# Mutations in a minibinder against ATPase P

The target is ATPase P from Desulfobacteraceae, possibly a single domain of it.

Target sequence: MTIENILFDYNGTLAVDGIPVAGVREKINTHAGKVNFHVITADTFGTVNKALSETACRVVTIPVEDQAKAKAAYLERLGPSVTLACGNGANDEITLKNAALGVAVMLEEGVNTRALMASDLVIRDILDLFAYLEKPGRVTACLRT

Starting binder sequence: STEERNKKLAIKAFLRTAIEEGKLPAKDFDEAVKFMLKYIGKDWGLEARRKAFAEFLKRKAAQ

Predicted starting complex, target first:
């Protein structure tokens, strides 16, 4: 499995109470030479863009309505077979199911049960995602059928 | 802008990786950053960065 893209939701995935998880921006910057990072959000006030300044990622703004469809369409444009998706909400269900690897993220805000059931694995700390990039054997062991 | 700053960071990360992999001499880092910022438009994903880097190396070899 060759992952070229990582697609993040913002709230409840990269951030708690709107504040990026400590260290996550640094981890994105560390890995941006080998992976495209995308952060998809309905934030119309530009607060996510501001929070992710100095971060080697593309912030993608989508309409407030029909977010699940917009996220799925963006995943299709990226190429599901080369994309890892991370999310926690009901509007992430389709992207978590359809991506090459769907990672449900259970931070303090919780994880929606549809998102959890659509995913391939769950993590409690978004920083653990980057450990998988550094040590892909962990993901292989978890996915073993 | 935020987008332009993030683009520059992604280009620098790509070129640092290229140096680590022996594909770019460290002394050429600043020149490569300048070239890629100019060459790459609004699509600055890995494929665009790979294409721009290949063009940089091609022009460098022709000097």
């Amino acid at each position: 499995m060759t992952i070229e893209n990582i697609l993040f939701d913002y709230n409840g995935t990269l951030a708690v109470d709107g504040i990026p998880v400590a260290g996550v921006r640094e981890k994105i910057n560390t890995h941006a030479g080998k992976v495209n990072f995308h952060v998809i959000t309905a934030d119309t006030f530009g607060t996510v863009n501001k929070a992710l300044s100095e971060t080697a990622c593309r912030v993608v703004t989508i309409p407030v309505e029909d977010q699940a469809k917009a996220k799925a369409a963006y995943l299709e444009r990226l190429g599901p077979s080369v994309t890892l998706a991370c999310g926690n909400g009901a509007n992430d269900e389709i992207t978590l199911k359809n991506a090459a690897l769907g990672v449900a993220v259970m931070l303090e805000e919780g994880v929606n049960t549809r998102a959890l059931m659509a995913s391939d694995l769950v993590i409690r700390d978004i920083l653990d995602l980057f450990a998988y990039l550094e040590k892909p054997g962990r993901v292989t062991a978890c996915l073993r059928t | 802008s935020t987008e332009e700053r993030n683009k520059k960071l992604a280009i620098k990360a790509f070129l640092r990786t290229a140096i680590e992999e022996g594909k770019l001499p460290a002394k050429d880092f600043d020149e490569a950053v300048k070239f890629m910022l100019k060459y790459i438009g609004k699509d600055w994903g890995l494929e665009a960065r790979r294409k721009a880097f290949a063009e940089f190396l091609k022009r460098k070899a022709a000097q």

Every structure and effect reported here comes from a computer model of the interface, and none is measured.

## Helix 1 and the start of helix 3

The binder mutation Ala13→Ser, in helix 1, ranks about the same as the starting design, which remains the incumbent. Ala13 rests against target Ala32, and serine keeps that contact while adding a hydrogen bond to the backbone of target Asn29. The new bond may only repay the cost of taking a hydroxyl out of water.

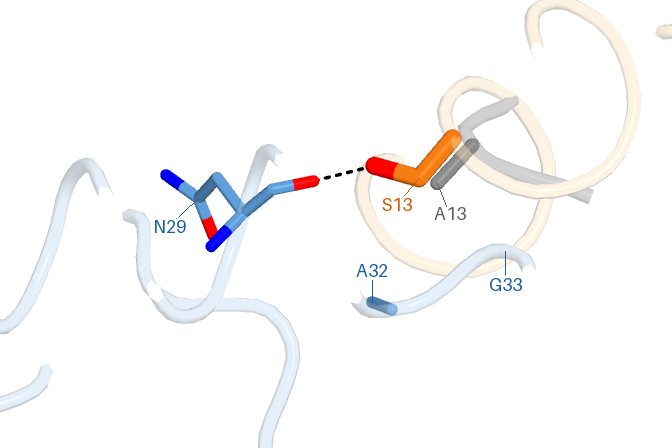
Ala13→Ser, with the old side chain in gray, the new one in orange, and target Asn29, Ala32 and Gly33 in blue. Throughout, dashed lines are the polar contacts of just the one model drawn; the text counts only contacts that most of the models share.

Ala10→Phe, a turn earlier in the same helix, ranks far lower. Ala10 only grazes target Ala32 and Ala56, and the mutant cannot be placed reliably on the target. The likely reason is that a space suited to a methyl group cannot hold an aromatic ring.

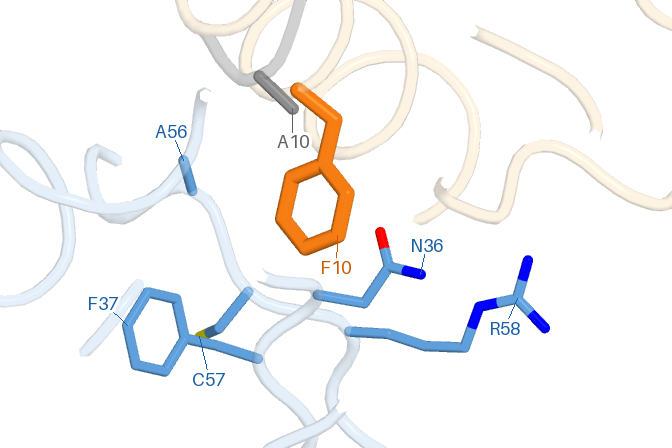
Ala10→Phe, with target Asn36, Phe37, Ala56, Cys57 and Arg58.

With Glu3→Gln, near the start of helix 1, the ranking is essentially unchanged. Glu3 forms a salt bridge with target Arg58, whereas the neutral glutamine only brushes that residue and target Asn49, Cys57 and Val59. The charge pair therefore seems to contribute little by itself.

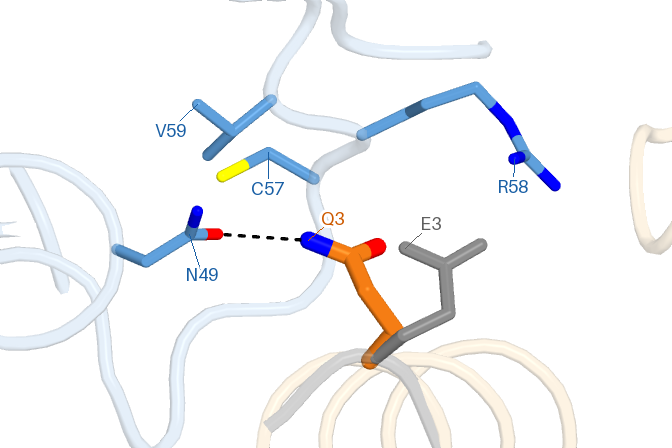
Glu3→Gln, with target Asn49, Cys57, Arg58 and Val59.

Leu46→Met, in helix 3, ranks level with the incumbent and is not kept. Leu46 lies against target Lys34, Val35 and Asn36, and its backbone hydrogen-bonds to Asn36. Methionine preserves all of this and also reaches target Gly33, while binder Arg5 loses its packing against target Glu54. Either hydrophobic side chain appears to cover this surface adequately.

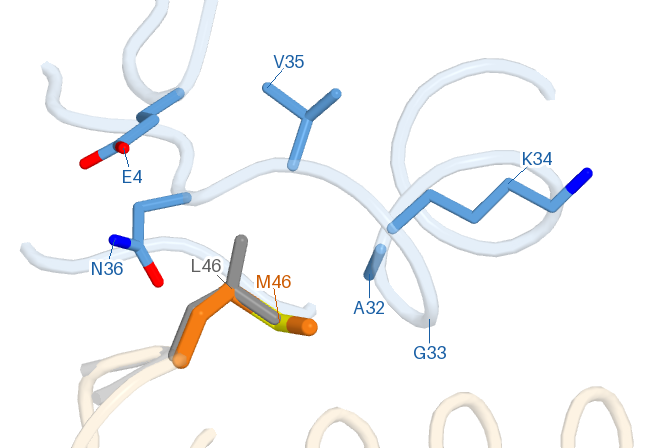
Leu46→Met, with target Glu4 and the stretch from Ala32 to Asn36.

## The binder loop and the N-terminus

Predicted affinity decreases with Trp44→Val, in the loop before helix 3. The tryptophan lies against target Cys57 and Arg58, but valine makes no lasting contact with the target. Helix 1 also loses the Glu3 salt bridge to target Arg58, and the packing of Arg5 and Asn6 against target Glu54 and Thr55, respectively. Valine is probably too short to span the gap that the indole fills.

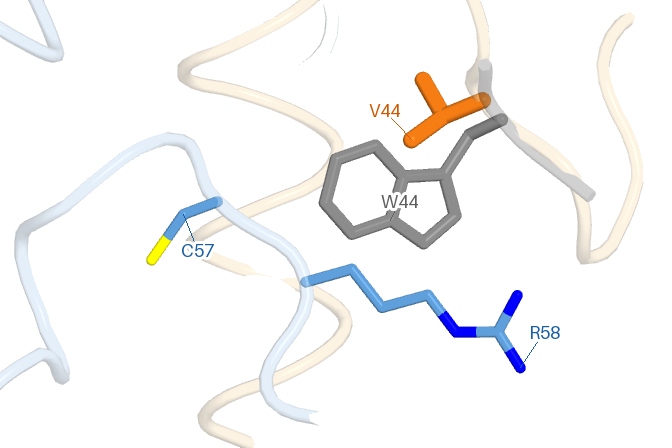
Trp44→Val, with target Cys57 and Arg58.

The Trp44→Phe mutant ranks worse than the incumbent. Phenylalanine still meets target Cys57 and Arg58, yet binder Glu3 again loses its salt bridge and binder Arg5 its packing. This suggests that an aromatic ring is not enough, and that the larger indole helps hold the arrangement in which helix 1 makes its contacts.

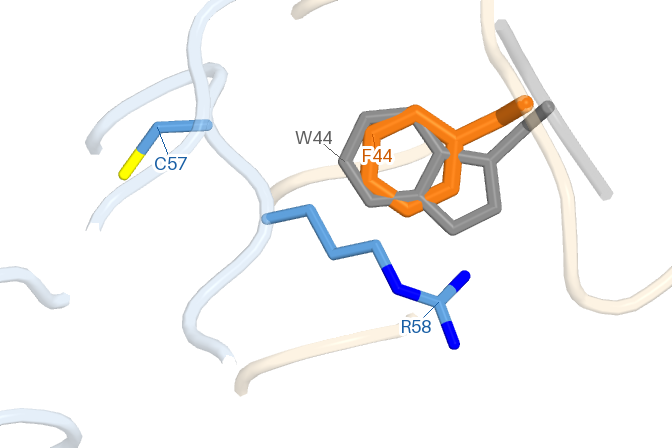
Trp44→Phe, with target Cys57 and Arg58.

Thr2→Ser, at the N-terminal end of helix 1, ranks higher and becomes the incumbent. Both residues make only glancing contact with target Asn49 and Ser53. The mutation removes a methyl group and keeps the hydroxyl, but the contacts do not explain the gain.

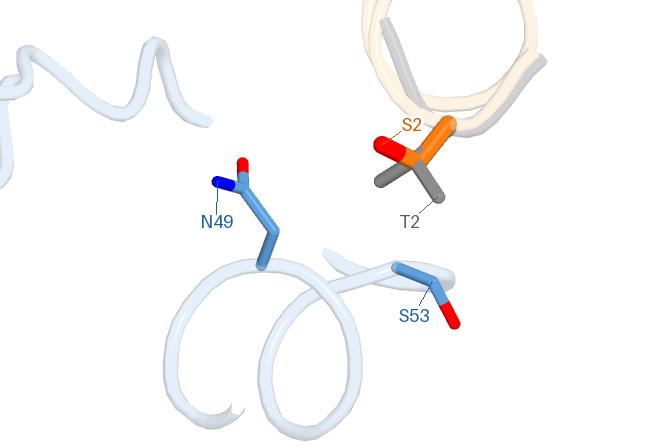
Thr2→Ser, with target Asn49 and Ser53.

On this new background, the loop mutation Lys42→Ser leaves predicted affinity about where it was. Binder residue 42 hydrogen-bonds to target Arg58 through its backbone, which serine does just as lysine does. The long, charged side chain appears dispensable, and the incumbent stands.

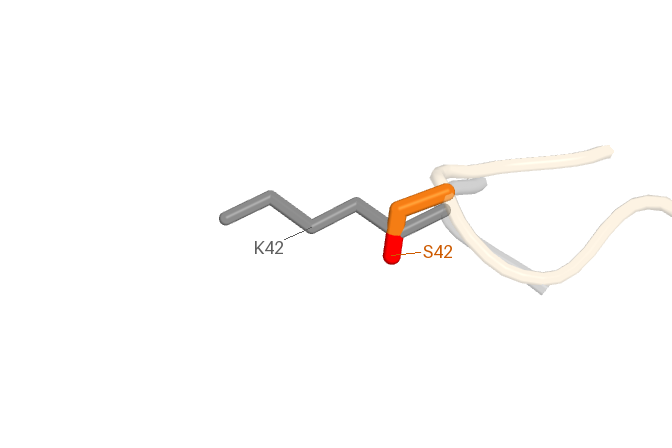
Lys42→Ser, with no target residue near enough to be drawn.

## Helix 1 beside target Ala32 to Lys34

The Ala13→Val mutant ranks far worse. Alanine sits against target Ala32, whereas valine leaves the binder without a dependable predicted position. Since serine is tolerated here, the site probably admits small side chains but has no room for a branched one. Valine's weaker preference for helices may add to the cost.

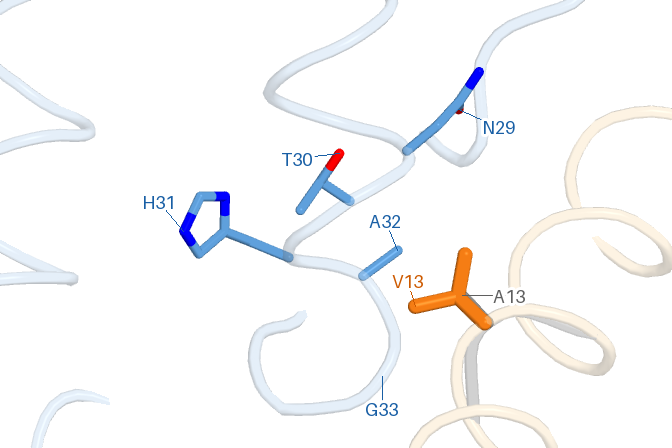
Ala13→Val laid onto the earlier design's pose, with target Asn29, Thr30, His31, Ala32 and Gly33.

Predicted affinity increases with Thr17→Val, a turn further along, and the mutation joins Ser2 in the incumbent. Thr17 contacts target Lys34, while valine contacts both Gly33 and Lys34. The two side chains are nearly the same shape, with a methyl in place of the hydroxyl. A fully nonpolar surface plausibly fits better against the glycine and the hydrocarbon part of the lysine.

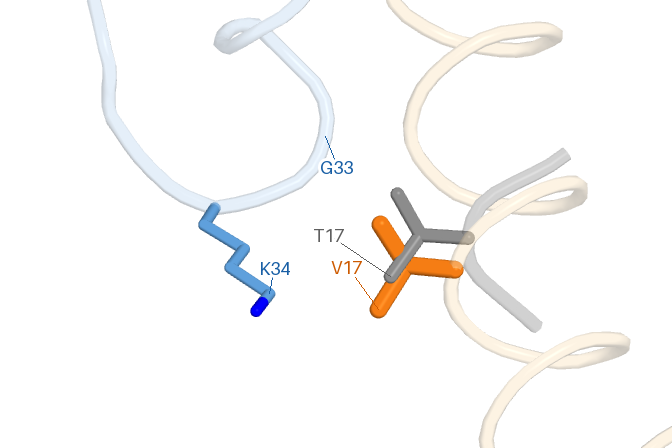
Thr17→Val, with target Gly33 and Lys34.

## Around target Asn49 to Val59

Trp44→Phe, now made alongside Ser2 and Val17, ranks far lower than the incumbent. The smaller ring keeps tryptophan's contact with target Arg58 but not the one with Cys57. Arg58 also loses its salt bridge to binder Glu3 and its hydrogen bond to the backbone of binder Lys42. In both backgrounds, then, tryptophan appears to support contacts beyond its own.

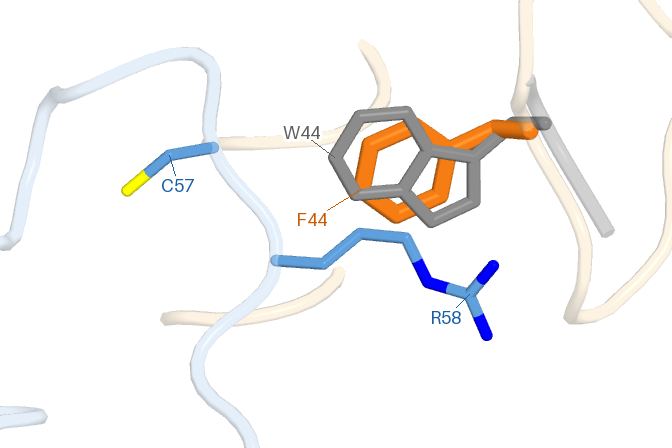
Trp44→Phe, shown beside target Cys57 and Arg58.

With Ala10→Leu, predicted affinity decreases sharply. The light contact of alanine with target Ala32 and Ala56 gives way to a complex too uncertain to interpret. Aliphatic bulk thus fares as poorly as aromatic bulk, which suggests that helix 1 needs a small residue here to approach the target. Sparse contacts do not necessarily mean spare room.

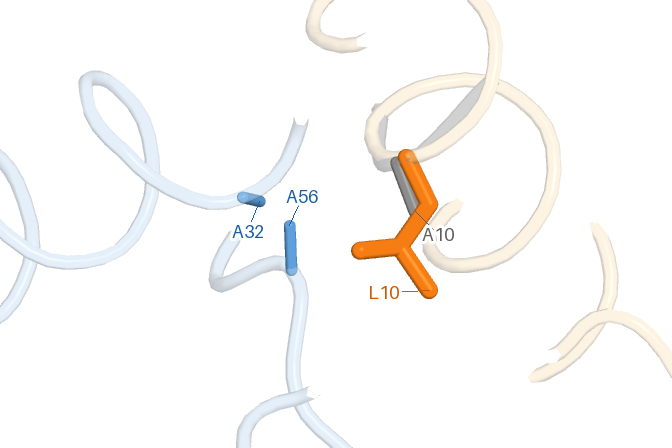
Ala10→Leu, with target Ala32 and Ala56.

Asn6→Arg, in helix 1, ranks far higher and is carried forward in the new incumbent. Asn6 hydrogen-bonds to the backbone of target Thr55 and Cys57 and rests against Thr55. Arginine bonds to the backbone of target Asn49, Leu52 and Cys57, makes a further hydrogen bond to Asn49, and lies along Thr55, Cys57 and Val59. The gain probably comes from reach and chemistry together: a guanidinium group can donate hydrogen bonds to several carbonyl oxygens at once, while the long chain behind it supplies packing surface.

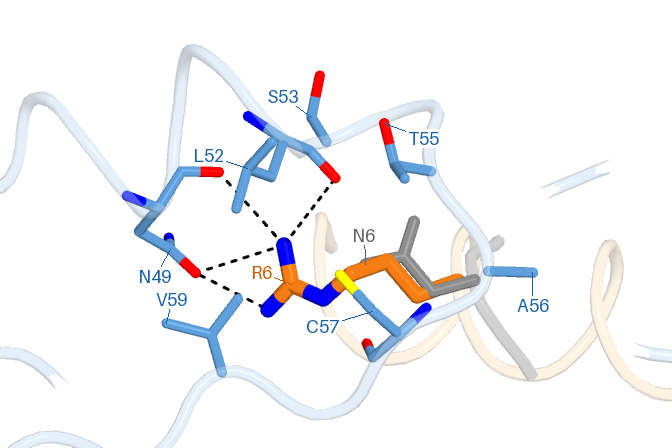
Asn6→Arg, with target Asn49, Leu52, Ser53, Thr55, Ala56, Cys57 and Val59.

## The margins of the interface

Phe53→Leu, in helix 3 of the binder, makes no appreciable difference to the ranking and is not adopted. Neither side chain is in sustained contact with the target, so this exchange of hydrophobic residues has no evident way to alter the interface directly.

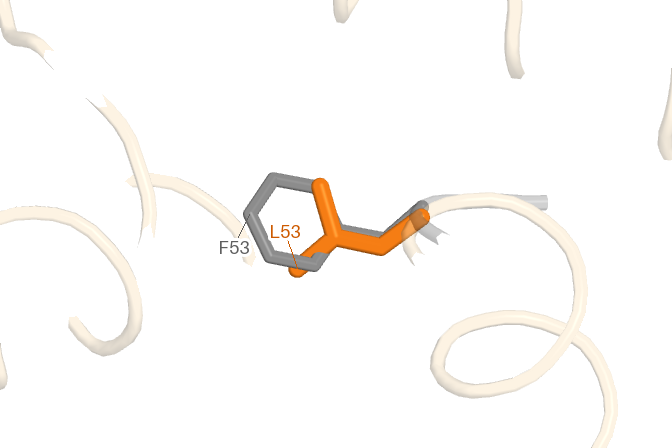
Phe53→Leu, with no target residue close enough to appear.

The Lys42→Pro mutant ranks on a par with the incumbent, which stays in place. The backbone hydrogen bond to target Arg58 persists. Proline has no amide hydrogen, so the bond presumably uses the binder's carbonyl oxygen. As with serine, the main chain seems to matter more here than the side chain.

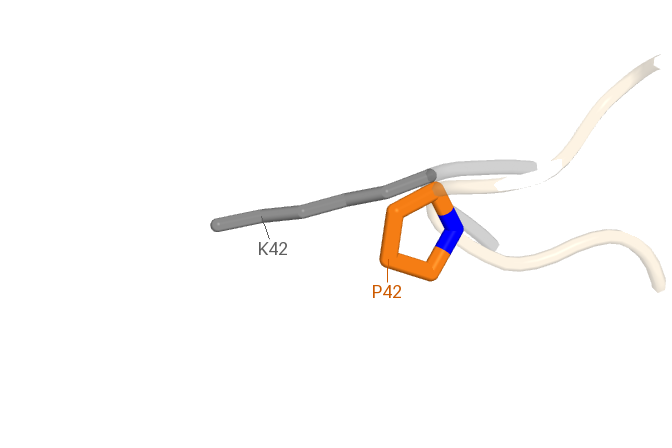
Lys42→Pro, with no target residue within drawing range.

Predicted affinity holds roughly steady with Arg5→Val in helix 1, and the incumbent is retained. Valine still lies against target Glu54 but cannot form arginine's salt bridge with it. Next door, binder Arg6 gains packing against target Ser53 and loses it against Cys57. Like the one at binder Glu3, this salt bridge appears optional, perhaps because water competes for the charges.

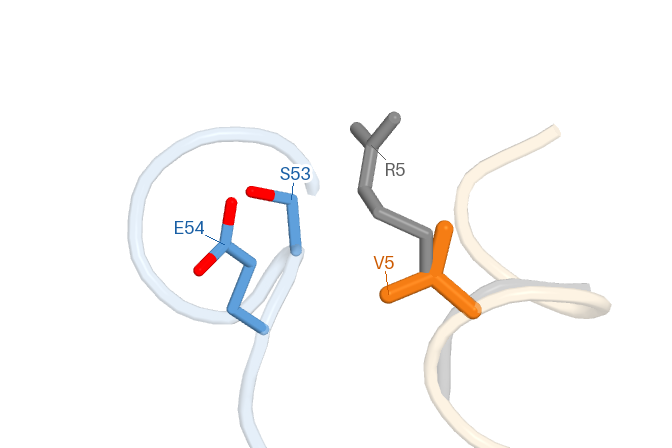
Arg5→Val, with target Ser53 and Glu54.

## The whole interface

The best design overall carries Thr2→Ser, Asn6→Arg and Thr17→Val. It ranks far better than the starting design, and its interface is predicted with confidence.

Final binder sequence: SSEERRKKLAIKAFLRVAIEEGKLPAKDFDEAVKFMLKYIGKDWGLEARRKAFAEFLKRKAAQ

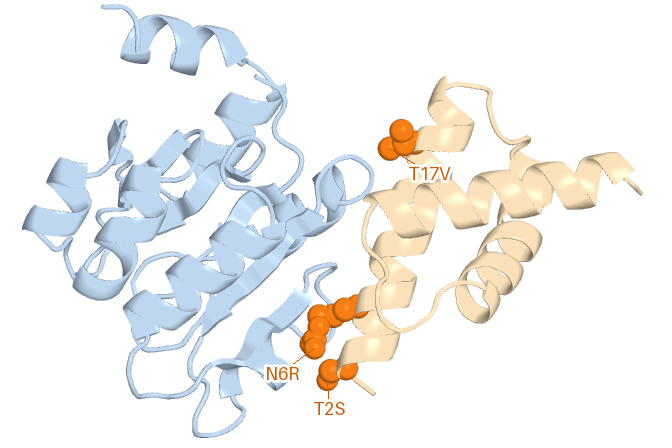
The final complex, with the target in pale blue, the binder in pale orange, and side chains that differ from the start as orange spheres.

The predictions favor a binder that lays helix 1 close against the target. Arginine is preferred at position 6, where it reaches the backbone of target Asn49, Leu52 and Cys57, and nonpolar valine at position 17, against target Gly33 and Lys34. In the loop, they favor tryptophan at position 44, over target Cys57 and Arg58. Serine is preferred to threonine at position 2 and rests against target Ser53 in the final model, although the reason for its advantage is unclear.

Binder position 46 accepts leucine or methionine along target Lys34 to Asn36. Binder Leu9 covers target Glu54 to Ala56, and binder Arg49 hydrogen-bonds to target Asn36 and the backbone of Ala32, but alternatives to these two are untested. The charges at binder positions 3, 5 and 42 can each be removed singly with little predicted effect.

What the predictions disfavor is bulk where helix 1 appears to fit tightly, and loss of bulk in the loop. They point to keeping alanine at position 10 and alanine or serine at position 13, and to avoiding smaller replacements for Trp44, even an aromatic one.